Q: The target is an ArnR1-like winged helix-turn-helix domain-containing protein from Nitrososphaera.

Target sequence: MQKMTAGRRKSKRNKLEIYATILEVIRLGTDRITRISYGVGVPLDRLNVMASDLCSFGLARKMADDEGTRYSITPRGSEFLDTYWKMKGFLEIMGDGEY

Starting binder: EEEEEEEEESEAEIIEAFVALFKEQAKDMDDKEIDELIAALAQLAEKLDKKIKKKKGKDGKGKELAIFIKIIKKMIEAAEPIAKKRKKKKKQ

Modelled complex:
Amino acid sequence: MQKMTAGRRKSKRNKLEIYATILEVIRLGTDRITRISYGVGVPLDRLNVMASDLCSFGLARKMADDEGTRYSITPRGSEFLDTYWKMKGFLEIMGDGEY
Amino acid sequence: EEEEEEEEESEAEIIEAFVALFKEQAKDMDDKEIDELIAALAQLAEKLDKKIKKKKGKDGKGKELAIFIKIIKKMIEAAEPIAKKRKKKKKQ
């Protein structure tokens, strides 16, 4: 639940960060929509829309099996997520009053 | 040469993904928010340009910085038409 716990930062919730968090939760193995919703902290209706966006941009893949709909990350999604975290980490190291 | 072409194709795909998701974010922003974001991105791009000049070829971080700069510049390019269009509507 606390994968983003570098804290309860005052930073504004932005959509790009939420997309990245969805991909991170999926990459870590959480593939059912309701469980992803808990992991990201976003209402199910909103999560459905954003997961669909990720699929349409090729960053995630929606699949169905005997137990219902599942999400997995694509190679492009994994590379996007790696690049996102590298860039964010670099910006934090530079530390120039981003608050 | 061949590695650079493969890296550029992968790089282009990643830049496109950032730009696509950023455009979704920009749709939710008002005029002031998008103007502030463009200014912040421009400032960030300038800082990174200075860093890349100091680190060129030292430890491979120059390539990562170059990718970040391209992403940021493409985000600015995507946001400017949206901001311009909104300003044009306000003047009517």
């Amino acid at each position: 639940m606390q994968k983003m716990t570098a804290g309860r930062r005052k930073s504004k919730r932005n959509k790009l960060e939420i997309y990245a968090t969805i991909l991170e939760v999926i990459r870590l193995g959480t593939d059912r929509i309701t469980r992803i919703s808990y992991g990201v902290g976003v209402p199910l209706d909103r999560l459905n829309v954003m997961a669909s966006d990720l699929c349409s941009f090729g960053l995630a893949r929606k699949m169905a099996d005997d137990e219902g709909t599942r999400y997995s990350i694509t190679p492009r999604g994994s590379e996007f997520l790696d690049t996102y975290w590298k860039m964010k980490g670099f910006l934090e190291i530079m530390g120039d009053g981003e608050y | 040469e061949e590695e650079e072409e493969e890296e550029e194709e992968s790089e282009a795909e990643i830049i496109e993904a950032f730009v696509a998701l950023f455009k979704e974010q920009a749709k939710d922003m008002d005029d002031k928010e998008i103007d502030e974001l463009i200014a912040a991105l421009a400032q960030l791009a300038e800082k990174l340009d200075k860093k890349i000049k100091k680190k060129k070829g030292k430890d491979g971080k120059g390539k990562e910085l170059a990718i970040f700069i391209k992403i940021i510049k493409k985000m600015i390019e995507a946001a400017e038409p949206i901001a311009k269009k909104r300003k044009k509507k306000k003047k009517q």

A: All structures and effects on binding here come from computation, not experiment.

Q: Binder Gln25 touches target Lys15 and hydrogen-bonds to Leu16's backbone; binder Phe68 rests on target Lys86, Met87 and Phe90. Does Gln25→Leu + Phe68→Tyr push affinity up or down?

A: Neither direction, the predictions suggest, so the starting design remains the current lead. Leu25 loses the hydrogen bond while Tyr68 adds target Thr83, changes that may offset each other.

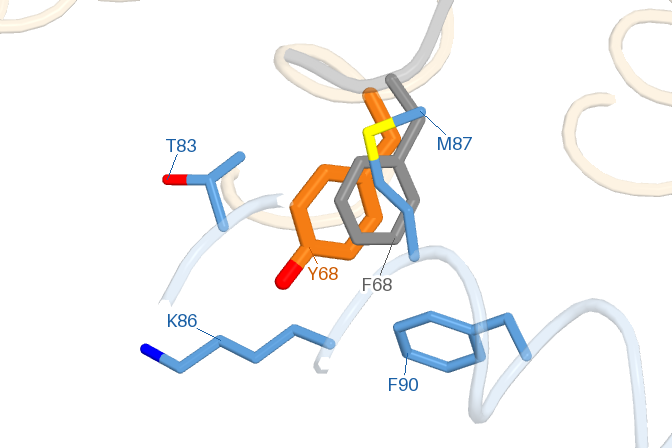
Phe68→Tyr beside target Thr83, Lys86, Met87 and Phe90, with the old side chain gray, the new one orange and target residues blue. These views use one predicted model apiece and draw its polar contacts as dashes; only those that persist from model to model count as bonds in the text.

Q: Binder Ala17 touches target Leu59, while binder Lys47 and Lys55 graze target Met94 and Phe90. How does predicted affinity change with Ala17→Ile + Lys47→Asn + Lys55→Leu?

A: It falls. Ile17 adds target Phe57 and Phe80, but binder Leu21 loses target Leu54 and binder Leu48 loses target Met94. Extra bulk at 17 may displace its neighbors.

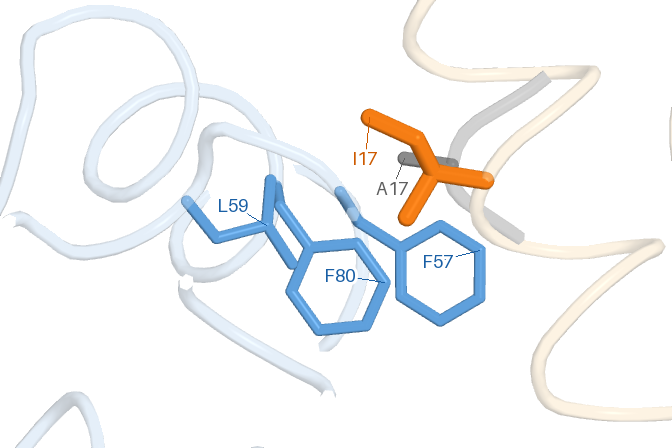
Ala17→Ile with target Phe57, Leu59 and Phe80.

Q: Binder Leu44 rests on target Leu91, and binder Ile67 brushes target Thr83. With Leu44→Ala + Ile67→Leu, does the binder become less sticky?

A: No, it is predicted to be stickier, and this mutant becomes the current lead. Both positions keep their partners, and binder Ile72 gains target Met87. A smaller residue at 44 may let the helices settle closer.

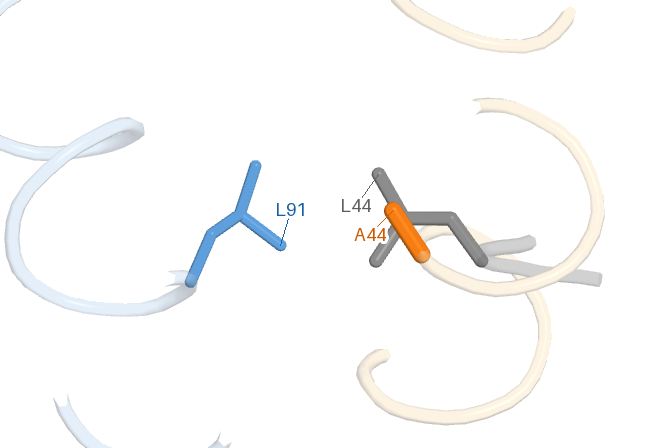
Leu44→Ala beside target Leu91.

Q: Binder Gln25 now hydrogen-bonds to the backbone of target Lys15 and Leu16; binder Phe68 covers target Thr83, Lys86, Met87 and Phe90. Does Gln25→Asn + Phe68→Met make binding less effective?

A: Yes, less effective in the model. The shorter Asn25 loses the bond to target Leu16, and Met68 loses target Thr83. Reach and a broad ring may both matter.

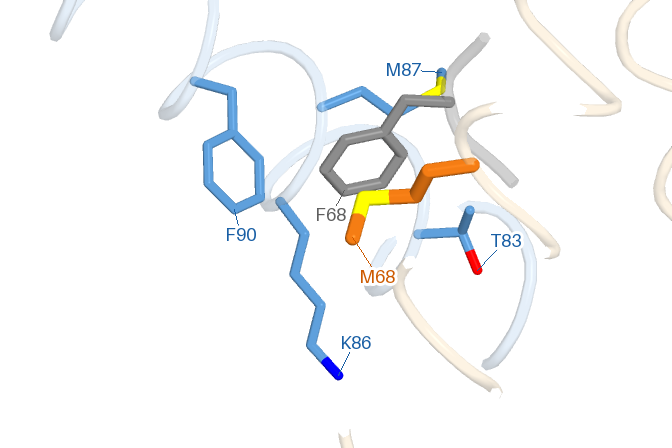
Phe68→Met with target Thr83, Lys86, Met87 and Phe90.

Q: Binder Ile14 meets target Glu79 and Thr83, and binder Ala20 meets target Phe57. True or false: Ile14→Phe + Ala20→Ile would outperform the current lead.

A: False, it is predicted to underperform. Phe14 adds target Phe80, but binder Phe18, Leu21 and Glu24 lose target Met87, Leu59 and Phe57, respectively. The added bulk may tilt the first helix.

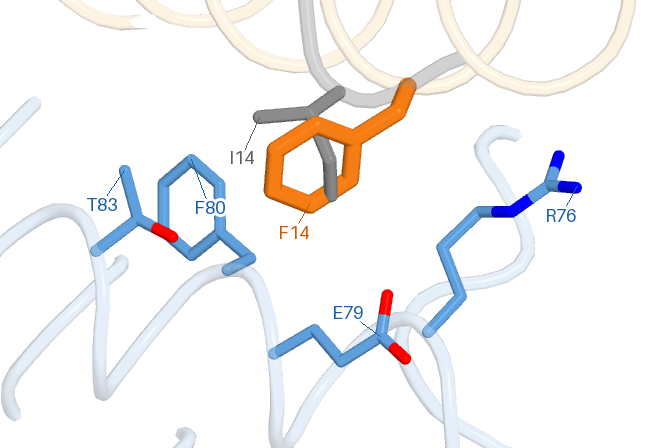
Ile14→Phe near target Arg76, Glu79, Phe80 and Thr83.

Q: Binder Gln25 bonds to the target backbone, binder Glu64 forms a salt bridge with target Lys86, and binder Lys32 has no lasting partner. Does Gln25→Lys + Lys32→Ser + Glu64→Met push affinity up or down?

A: Far down, as predicted, with no reliable placement on the target. Plausibly Lys25 repels target Lys15, while Met64 cannot form the salt bridge.

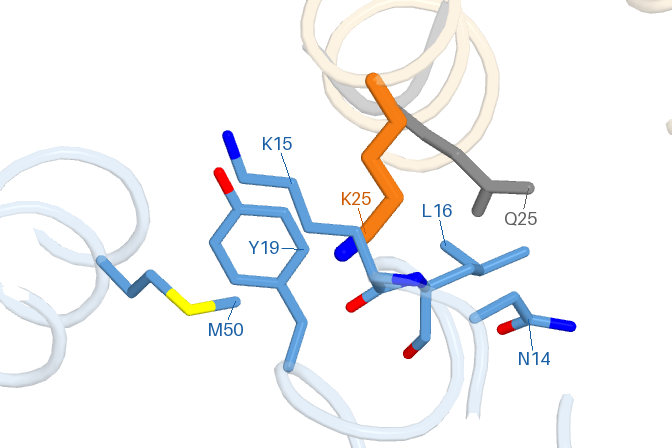
Gln25→Lys overlaid on the earlier design's pose, near target Asn14, Lys15 and Leu16.

Q: Binder Glu13 forms a salt bridge with target Arg76, binder Ile14 touches target Glu79 and Thr83, and binder Pro81 makes no regular contact. Describe the effect of Glu13→Pro + Ile14→Thr + Pro81→Glu.

A: Predicted affinity rises, making this the current lead. Pro13 leans on target Arg76 without the bridge, and Thr14 keeps only target Thr83, so contacts don't explain the gain. Proline may suit the start of a helix better than the interior position 81.

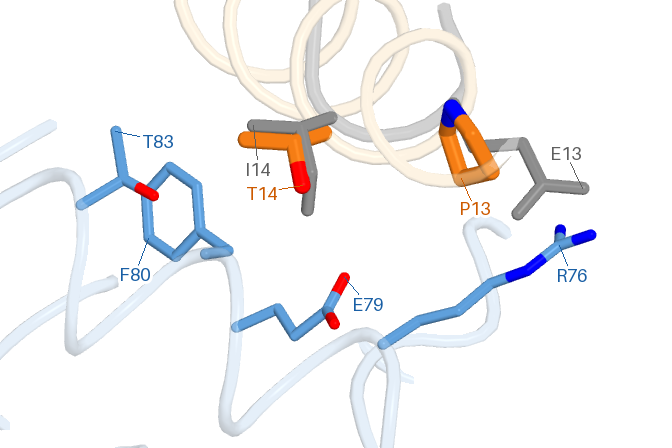
Ile14→Thr and Glu13→Pro near target Arg76, Glu79, Phe80 and Thr83.

Q: Binder Glu2, Ser10, Asp30 and Lys61 lack consistent target contacts. With Glu2→Ser + Ser10→Arg + Asp30→Lys + Lys61→Arg, is the binder less sticky?

A: No, the model has it stickier, and it takes over as the current lead. Arg61 grazes target Phe90, and binder Glu33 loses a salt bridge with target Lys12. The binder grows more positive, but the contacts offer no clear explanation.

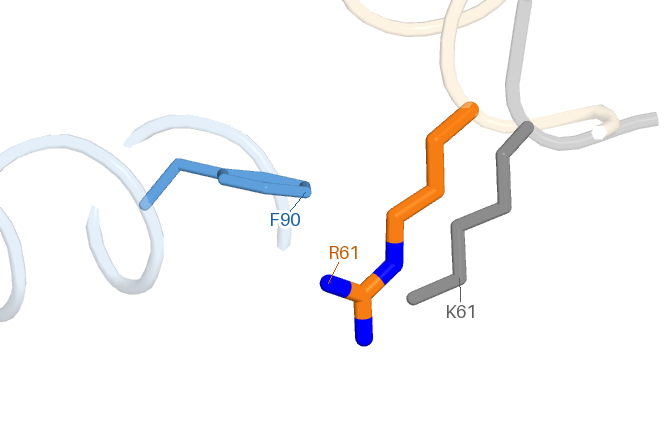
Lys61→Arg beside target Phe90.

Q: Binder Ala17 touches target Leu59 and Phe80; binder Leu21 nestles among those and target Leu16, Tyr19, Leu54 and Phe57; binder Lys51 meets target Met94. Does Ala17→Lys + Leu21→Arg + Lys51→Leu make binding less effective?

A: Yes, far less in the prediction, which finds no trustworthy arrangement. Burying long, charged side chains in this hydrophobic patch is the likely cost.

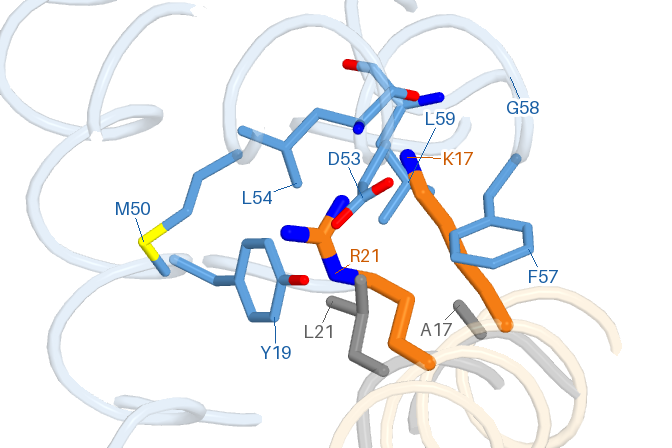
Leu21→Arg and Ala17→Lys overlaid on the earlier design's pose, near target Tyr19, Leu54, Phe57 and Leu59.

Q: Binder Ala17 sits on target Leu59 and Phe80, binder Glu24 on target Tyr19 and Phe57 near the like-charged Asp53, and binder Lys47 on target Met94. True or false: Ala17→Gln + Glu24→Tyr + Lys47→Arg would beat the current lead.

A: False, it is expected to do far worse, and its binding position is uncertain. Gln17 may be too large and polar for its site, though the other edits could contribute.

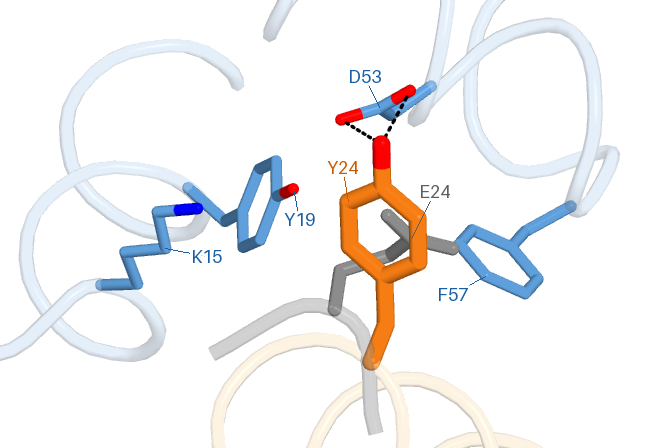
Glu24→Tyr near target Lys15, Tyr19, Asp53 and Phe57.

Q: Binder Ala20 touches target Phe57, while binder Glu1 and Leu41 have no stable target partner. Does Glu1→Ser + Ala20→Leu + Leu41→Phe push affinity up or down?

A: Up, by prediction, and this mutant is now the current lead. Leu20 stays on target Phe57, and Phe41 reaches target Tyr99. Both may bury more nonpolar surface. Leucine also suits a helix better than the isoleucine tried at 20.

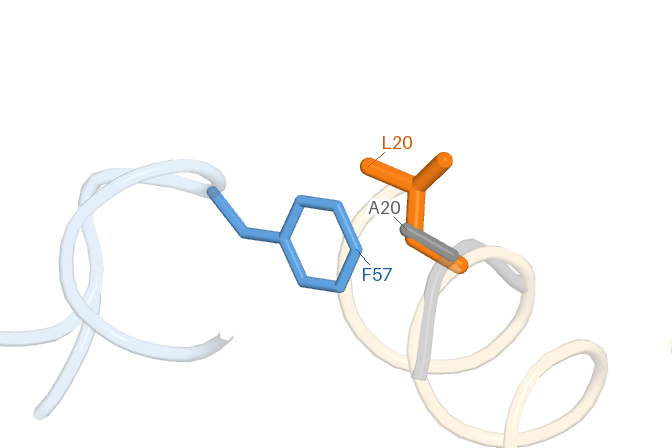
Ala20→Leu against target Phe57.

Q: Binder Leu37 makes no lasting contact, binder Lys47 touches target Met94, and binder Phe68 lies on target Lys86 and Met87. What does Leu37→Tyr + Lys47→Phe + Phe68→Asn do to predicted affinity?

A: It falls sharply. Tyr37 skims target Asn14 and Phe47 keeps Met94, but Asn68 retains only Met87, and binder Leu21 loses target Leu54. A small polar residue probably covers the patch under 68 poorly.

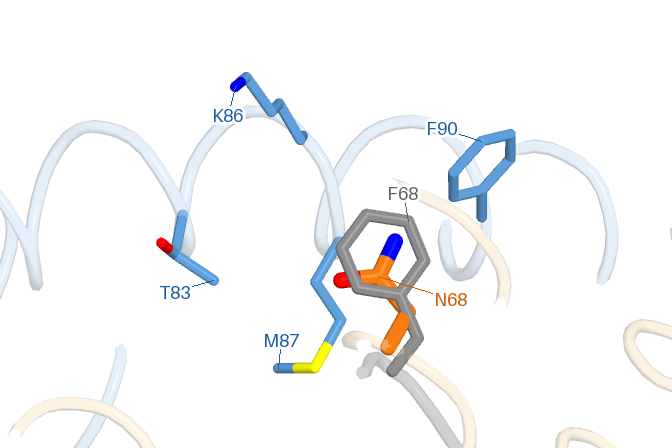
Phe68→Asn with target Thr83, Lys86, Met87 and Phe90.

Q: Binder Phe18 sits among target Phe80, Thr83, Tyr84 and Met87, and binder Phe68 on target Lys86 and Met87. With Phe18→Tyr + Phe68→Tyr, is the binder less sticky?

A: Yes, much less sticky in the model. Yet Tyr18 adds hydrogen bonds to the backbone of target Phe80 and Tyr84, and Tyr68 adds target Thr83 and Phe90. Since Tyr68 appears in an earlier tie, suspicion falls on Tyr18, whose bonds may not repay burying a hydroxyl.

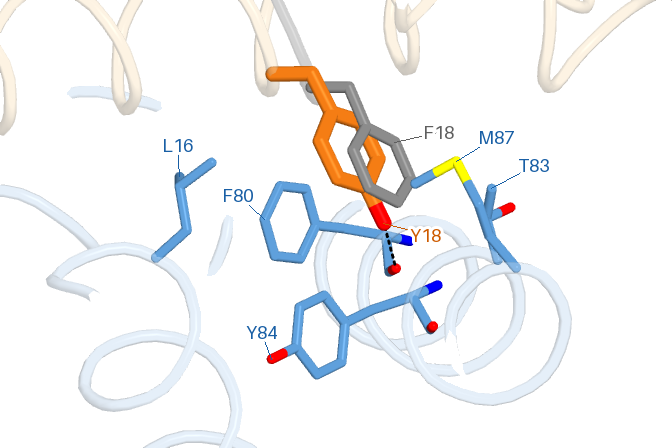
Phe18→Tyr among target Leu16, Phe80, Thr83, Tyr84 and Met87.

Q: Binder Ala17 and Leu21 share the target's hydrophobic patch around Leu59 and Phe80, while binder Leu37 has no regular partner. Does Ala17→Ile + Leu21→Met + Leu37→Val make binding less effective?

A: Yes, the computed loss is large. Ile17 adds target Arg76, but Met21 misses target Leu54 and Leu59, and binder Glu24 leaves target Tyr19 and Phe57. The helix probably no longer sits flush.

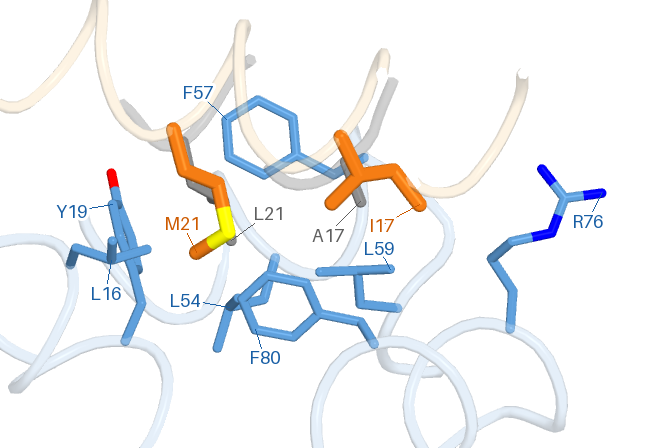
Leu21→Met and Ala17→Ile near target Tyr19, Leu54, Phe57, Leu59 and Phe80.

Q: Binder Glu24 touches target Tyr19 and Phe57, binder Phe41 target Tyr99, and binder Leu65 target Phe90. True or false: Glu24→Gly + Phe41→Asp + Leu65→Met would outperform the current lead.

A: False, it underperforms in the prediction. Asp41 hydrogen-bonds to target Tyr99 and Met65 keeps Phe90, but Gly24 only brushes Lys15. Lost packing and a floppier helix may outweigh removing the charge near target Asp53.

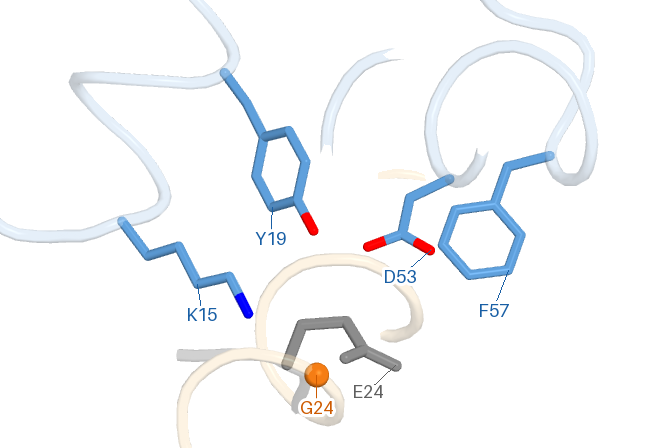
Glu24→Gly near target Lys15, Tyr19, Asp53 and Phe57.

Q: Binder Phe18 fills the pocket of target Phe80, Thr83, Tyr84 and Met87, and binder Ala44 grazes target Leu91, Met94 and Asp96. Does Phe18→Leu + Ala44→Asp push affinity up or down?

A: Steeply down, by prediction, with no dependable model of the complex. Leu18 may underfill the pocket, and Asp44 would put negative charge near target Asp96 and nonpolar side chains.

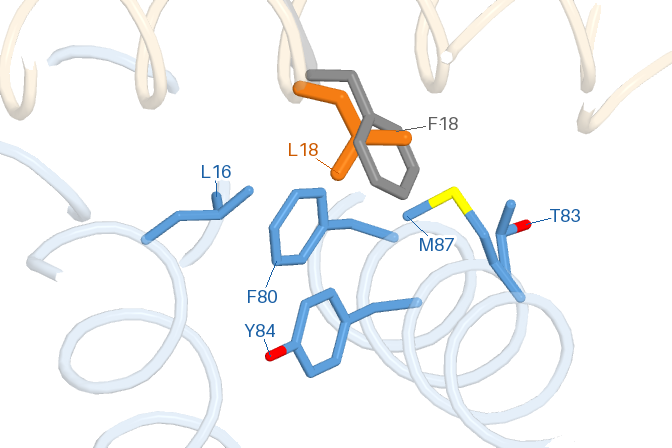
Phe18→Leu among target Leu16, Phe80, Thr83, Tyr84 and Met87.

Q: Which design comes out best overall?

A: The mutant that adds Glu1→Ser + Ala20→Leu + Leu41→Phe to the edits of the earlier leads. Its interface is modelled with confidence, and it is predicted to bind far better than the start.

Final binder: SSEEEEEEEREAPTIEAFVLLFKEQAKDMKDKEIDELIAAFAQAAEKLDKKIKKKKGKDGRGKELALFIKIIKKMIEAAEEIAKKRKKKKKQ

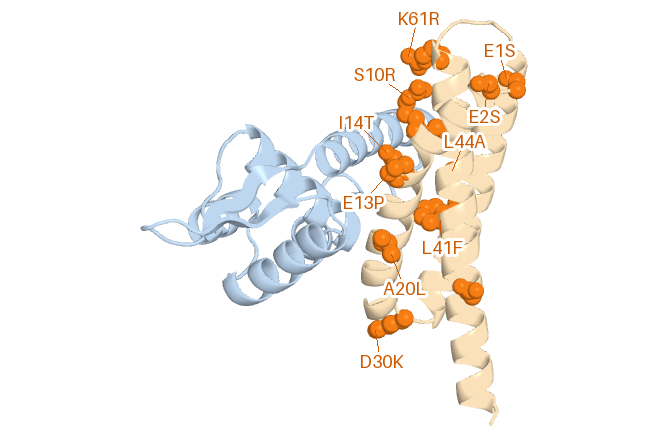
The final complex, with the target pale blue, the binder pale orange and side chains that differ from the start as orange spheres.

Q: What does this target want from a binder?

A: The predictions favor a closely fitted hydrophobic core, though edits come in groups, so each residue's role is inferred. On the binder's first helix, they favor Phe18 against target Phe80, Tyr84 and Met87, Leu21 in the patch around target Leu54, Phe57 and Leu59, a small Ala17 beside it, and Leu20 on target Phe57. The other helices supply an aromatic ring at 68 over target Met87, Leu48 and Leu65 on target Phe90, a small residue at 44, and Phe41 toward target Tyr99.

At the rim, the best designs keep binder Glu24 on target Tyr19 and Phe57, binder Gln25 bonded to the target backbone, and salt bridges from binder Asp28 and Glu64 to target Lys15 and Lys86. The bridge to target Arg76 appears dispensable.

The predictions disfavor bulk at binder positions 14 and 17, replacements for Phe18 or Leu21, charge in the hydrophobic patch, and like charges at 25 or 44 facing target Lys15 or Asp96. Extra contacts are not enough, especially when a new side chain displaces its neighbors.